Mutating a minibinder against a GNAT family acetyltransferase

A tyrosine on a target helix offers a binder both a ring to lean on and a hydroxyl for hydrogen bonding. It belongs to a GNAT family N-acetyltransferase from Erysipelothrix, paired here with a 65-residue minibinder. All structures and outcomes below are computed predictions, untested by experiment.

Target sequence: MKLERVVYPMIRHATLEDLNILLDLDNDIEYSEMENIIKLERVLVYENEDKLIGWLRYNMFWDHIPFLNKLYILKPYRNKGIGLELMNYWETELRAMGHYLAMTSSLAEESAQHFYRKLEYQDAGSFVLPGENLEIIFVKQLGQV

Starting binder: EEFISIPLSPEEGLALFEAQTSEIKAKLRAGEKNIDKNLIHSYAQVYHALRMNGLGEEAERIIAQ

Each trial mutates the working design, the best binder so far. Mutated residues are always the binder's, and the partners they touch are the target's.

Consider E2A+I24F+L28W, where loop residue E2 grazes V7 and, on the first helix, I24 touches A96 and L28 touches G98 and V145. Does it raise, lower or preserve predicted binding? It lowers it sharply. A2 has no stable contact, F24 keeps A96, and W28 reaches G98, Y100 and Q144. The rings may be too bulky.

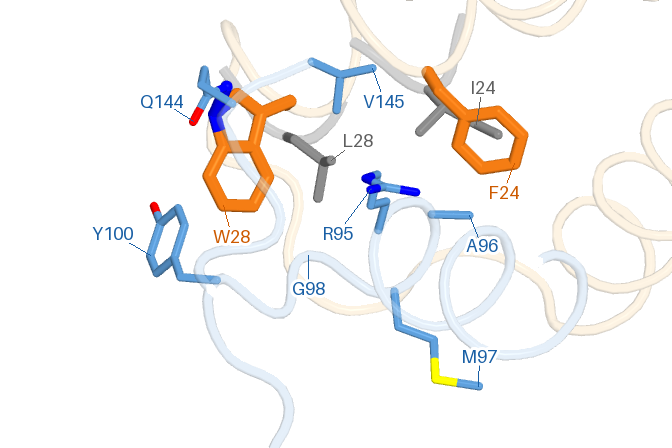
L28W and I24F near target A96, G98 and Y100, with old side chains gray, new ones orange and target residues blue. Each close-up shows one of several predicted models, with close polar atoms joined by dashes; only those that persist from model to model count as bonds in the text.

On the second helix, K37 forms a salt bridge with target E41, while H41 hydrogen-bonds to that glutamate and touches H13. How would K37W+H41Q change the interaction? It is predicted to weaken it. W37 lies against H13, E41 and M97, Q41 keeps only H13, and the binder shifts. Packing apparently cannot replace the polar bonds.

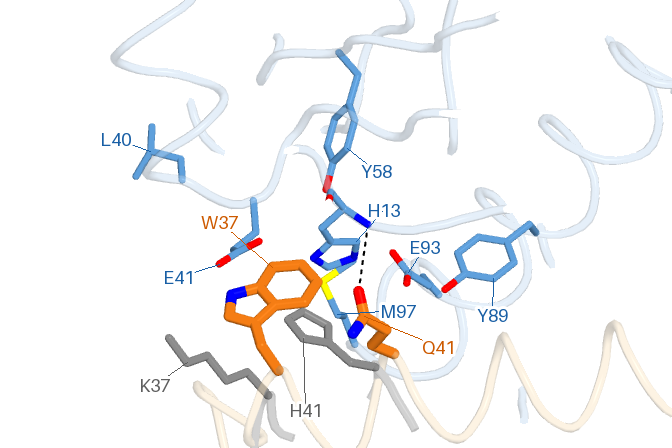
K37W and H41Q near target H13, E41 and M97.

Binder Q45 hydrogen-bonds to Y89 and the I11 backbone. Would H41W+Q45V be expected to raise or lower binding? Lower it, by a lot. No reliable bound arrangement emerges, perhaps because valine cannot make those bonds and tryptophan crowds target H13.

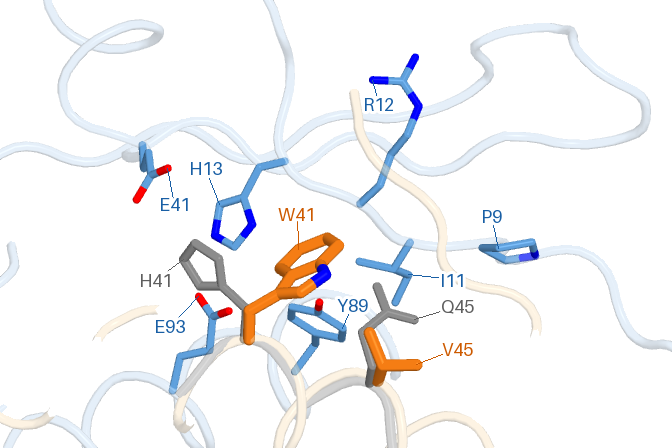
H41W and Q45V on the earlier pose, near target I11, H13 and Y89.

In the binder's opening loop, E1 has no lasting partner and F3 touches V6 and the V7 backbone. Does E1M+F3Y+H41R weaken or strengthen predicted binding? It weakens it. M1 meets R12 and T15, Y3 meets Y8, P9 and R12, and R41 bridges to E41. Binder R51 loses its salt bridge to E85, but the contacts give no clear explanation.

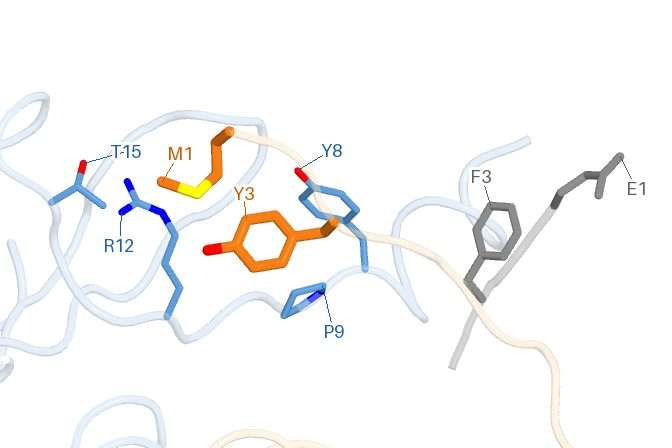
F3Y and E1M near target Y8, R12 and T15, with the old binder overlaid.

Binder I40 rests on E93, A96 and M97. Is I40W+H41K a predicted improvement? No, a large regression. The binder cannot be placed with confidence, possibly because tryptophan overfills the isoleucine's space.

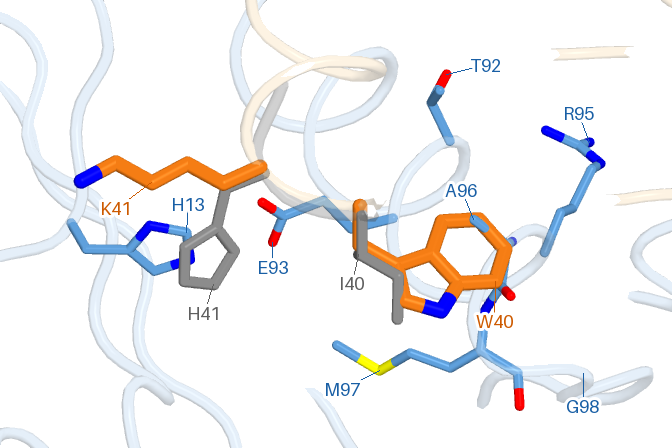
I40W and H41K on the earlier pose, near target H13, A96 and M97.

Binder K25 and L28 both touch V145. Does E1Q+K25F+L28P leave predicted binding unchanged? No, it drops steeply. The binder shifts, F25 meets R95, and Q1 and P28 hold nothing steadily. Proline probably distorts the first helix.

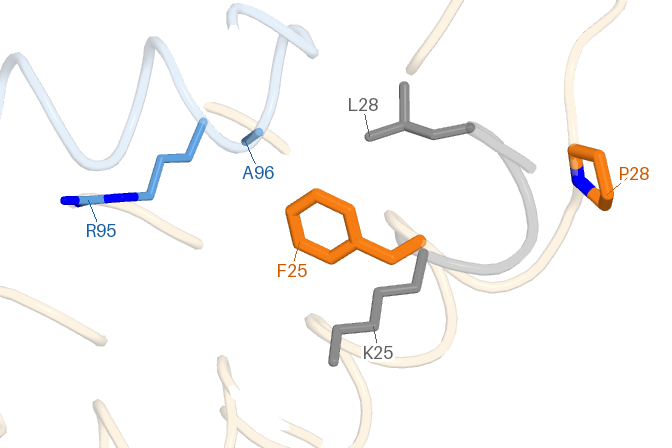
L28P and K25F near target R95 and A96, with the old binder overlaid.

Consider F3Y+L28D, which alters the contacts with V6 and with G98 and V145. Does it raise, lower or preserve modelled binding? It lowers it greatly. Y3 touches V6 and V7 in a shifted pose, while D28 disengages. A short, charged side chain seems ill suited to leucine's patch.

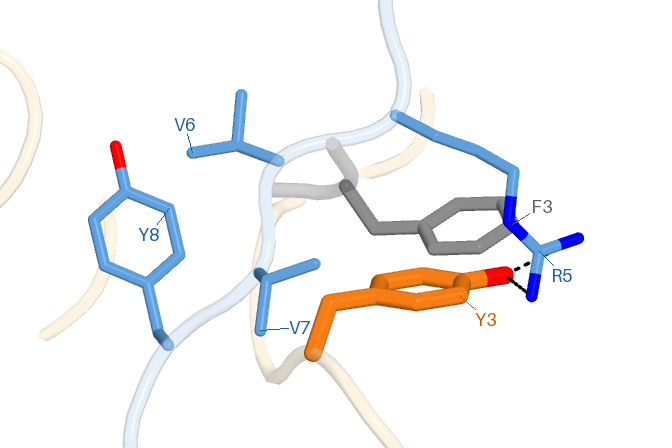
F3Y near target V6 and V7, with the old binder overlaid.

Neither E1 nor R29 of the binder holds the target steadily. How would E1Q+R29Y change the modelled interaction? It likely wouldn't. Q1 only brushes H13 and Y29 stays unengaged, so both appear peripheral.

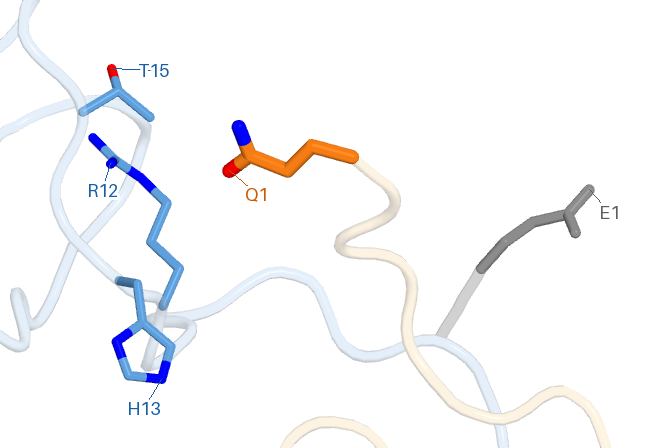
E1Q near target H13, with the old binder overlaid.

Binder A44 sits against Y89 and E93, and K37 pairs with E41. Would K37Q+A44N be expected to raise or lower binding? Lower it severely. The binder's placement becomes uncertain. Asparagine may not fit where alanine does, and glutamine lacks lysine's charge.

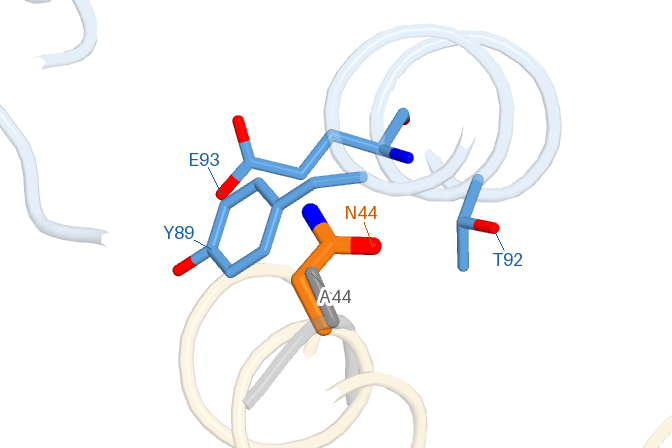
A44N on the earlier pose, near target Y89, T92 and E93.

Binder M52 leans on E85, and F3 on V6. Does F3Y+M52Q weaken or strengthen predicted binding? Neither; it stays about level. Y3 lets go, Q52 and binder H48 hydrogen-bond to E85, and binder R51 loses its salt bridge. Gains and losses may cancel, and the starting binder remains the working design.

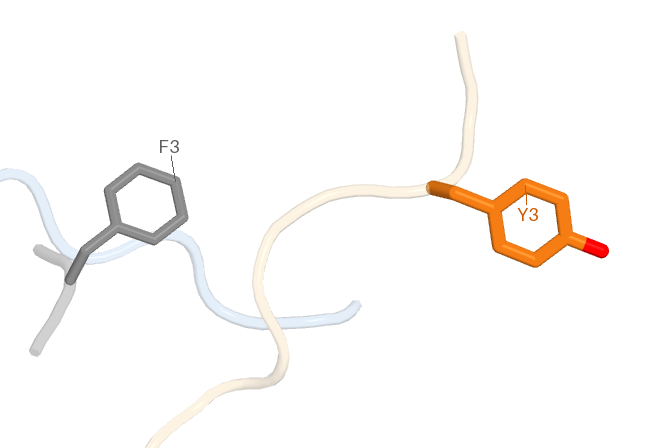
F3Y with the old binder overlaid and no target residue near enough to draw.

Binder Y43 touches T92 and A96, and H48 touches I11 and Y89. Does H41R+Y43H+H48R improve predicted binding? No, it is a major setback. No dependable pose forms, plausibly because three contact points on one helix change together.

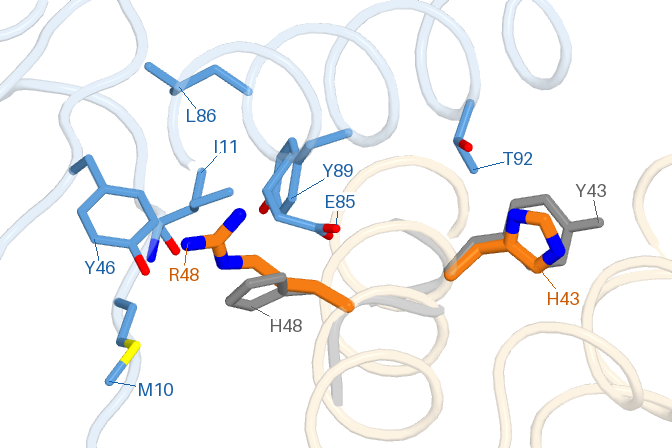
H48R and Y43H on the earlier pose, near target I11, Y89 and T92.

Unlike F3, binder I6 and Q20 have no stable partners. Does F3Y+I6P+Q20L leave predicted binding unchanged? No, it rises, and this becomes the working design. The P6 backbone hydrogen-bonds to Y8, while Y3 and L20 make no lasting contact. The binder shifts, bonding H48 to the N88 backbone while loosening L28 and losing the K37 salt bridge. Proline may steady the loop, though its effect is not isolated.

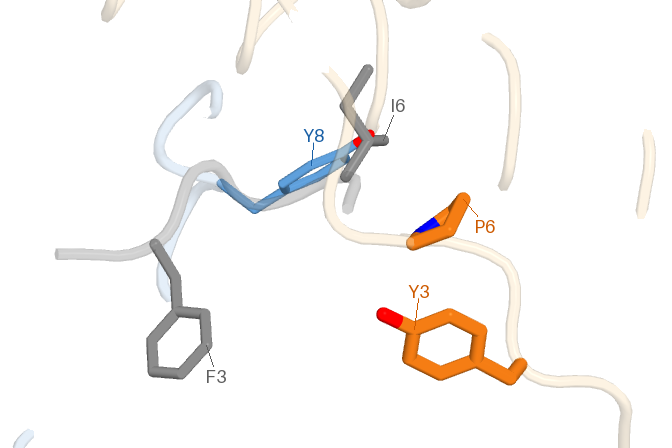
F3Y and I6P with target Y8 and the old binder overlaid.

Binder L28 now only skims R95 through G98 and V145, while Q45 touches Y8 and P9 and bonds to I11 and Y89. Does L28H+Q45M raise, lower or preserve predicted binding? It raises it, and both mutations are kept. H28 hydrogen-bonds to the A96 and G98 backbone and touches V145, M45 merely grazes P9 and Y89, and binder I35 gains M97. Histidine's bonds to exposed backbone may outweigh those the glutamine gives up.

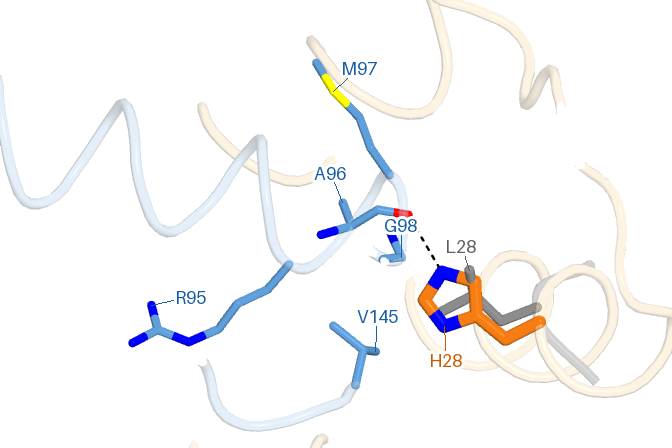
L28H near target A96, G98 and V145.

Binder P6 now rests on Y8, H48 bonds to N88 and T92, and M52 covers V7 through P9. How would P6I+H48R+M52R change the interaction? It is predicted to weaken it greatly. Both arginines bridge to E85, but I6 releases Y8 and binder N53 releases V7. The salt bridges seem a poor trade for that close fit.

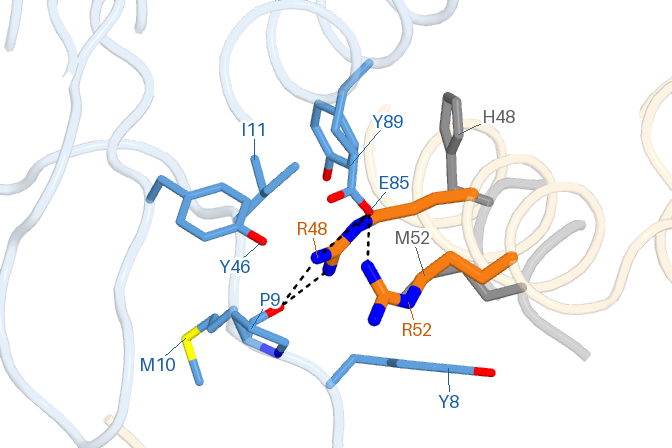
H48R and M52R near target Y8, E85 and Y89.

The binder's P7 backbone bonds to Y8, its L8 grazes V6 and Y8, and its Y43 covers T92, A96 and V145. Would P7R+L8F+Y43Q be expected to raise or lower binding? Lower it substantially. The pose is unresolved, perhaps reflecting a looser loop and lost aromatic packing.

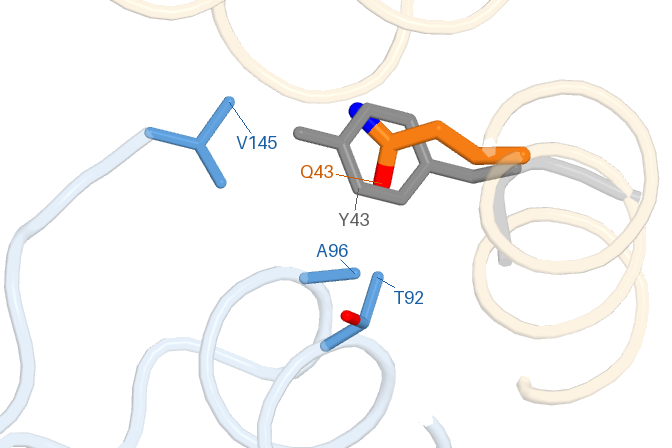
Y43Q on the earlier pose, near target T92, A96 and V145.

Binder K37 and H41 still engage target E41. Does K37G+H41G weaken or strengthen modelled binding? It weakens it drastically. The binder shifts and the glycines scarcely reach the target. Besides removing side chains, they probably destabilize the helix.

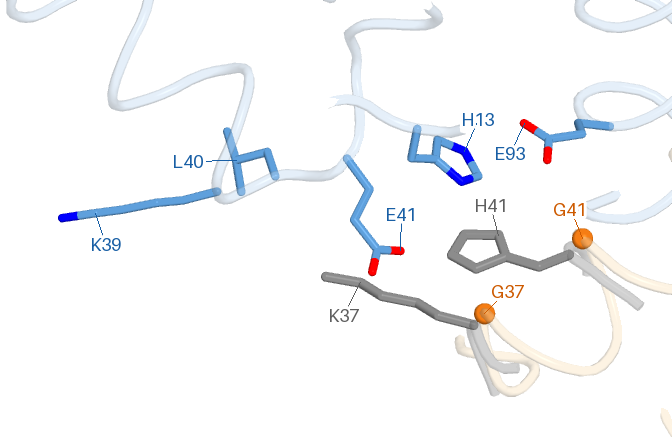
H41G and K37G near target H13 and E41.

Binder Y47 lies on T92, and P7 holds Y8. Is P7G+Y47L a predicted improvement? No, a steep decline. Neither new residue keeps a contact, and the binder moves. Glycine may slacken the loop, and leucine may lack tyrosine's reach.

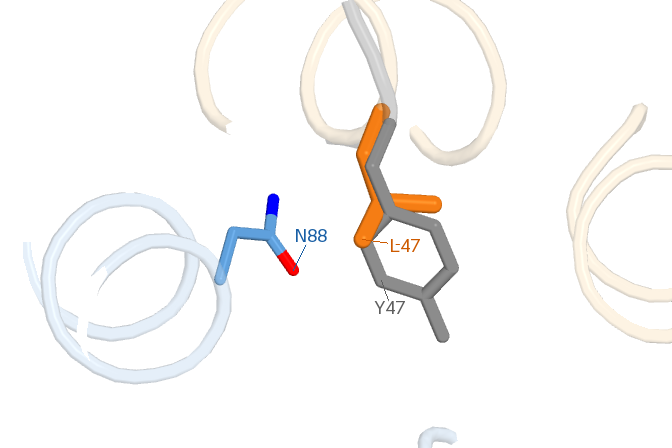
Y47L near target N88, with the old binder overlaid.

Binder I24 and Y43 share A96 and V145, and I63 on the third helix brushes Q144 and V145. Does I24Y+Y43W+I63Y leave predicted binding unchanged? No, it falls heavily. No trustworthy pose remains, suggesting that the larger rings crowd one another.

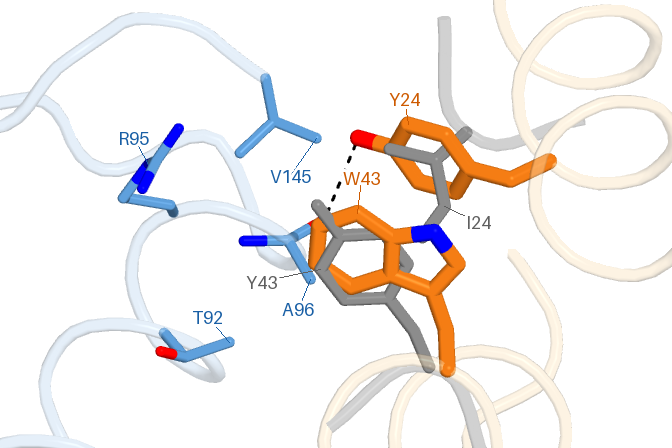
Y43W and I24Y near target T92, A96 and V145.

The best design overall carries F3Y+I6P+Q20L+L28H+Q45M. It has a confidently modelled interface and is predicted to bind far better than the start.

Final binder: EEYISPPLSPEEGLALFEALTSEIKAKHRAGEKNIDKNLIHSYAMVYHALRMNGLGEEAERIIAQ

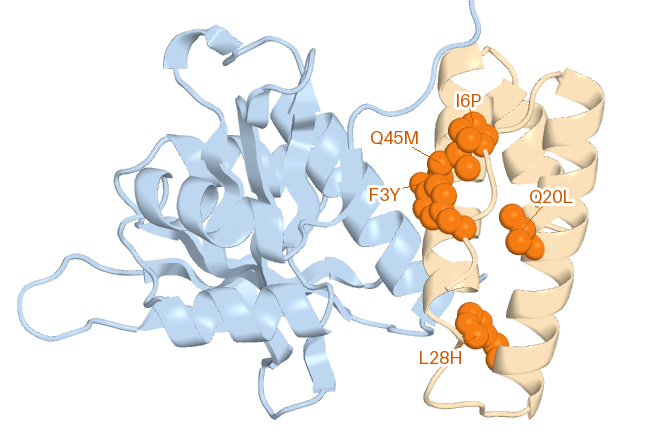
The final complex, with the target pale blue, the binder pale orange and mutated side chains as orange spheres.

What does this target want from a binder? The predictions favor a second helix with aliphatic I40 against A96 and M97, small A44 against Y89, tyrosines 43 and 47 over T92, and histidines 41 and 48 hydrogen-bonding to E41 and to N88 and T92, respectively. On one flank, they favor binder prolines 6 and 7 at Y8, with M52 and N53 along the same target loop. On the other, they favor compact, hydrophobic I24 and a histidine at 28 that can bond to the target backbone.

They disfavor variants with bulkier residues at binder positions 24, 40, 43 or 44, tryptophan, proline or aspartate at 28, smaller residues at 43 or 47, arginine at 48, or any tested replacement of H41. Because every trial combines mutations, these preferences for individual positions remain inferences.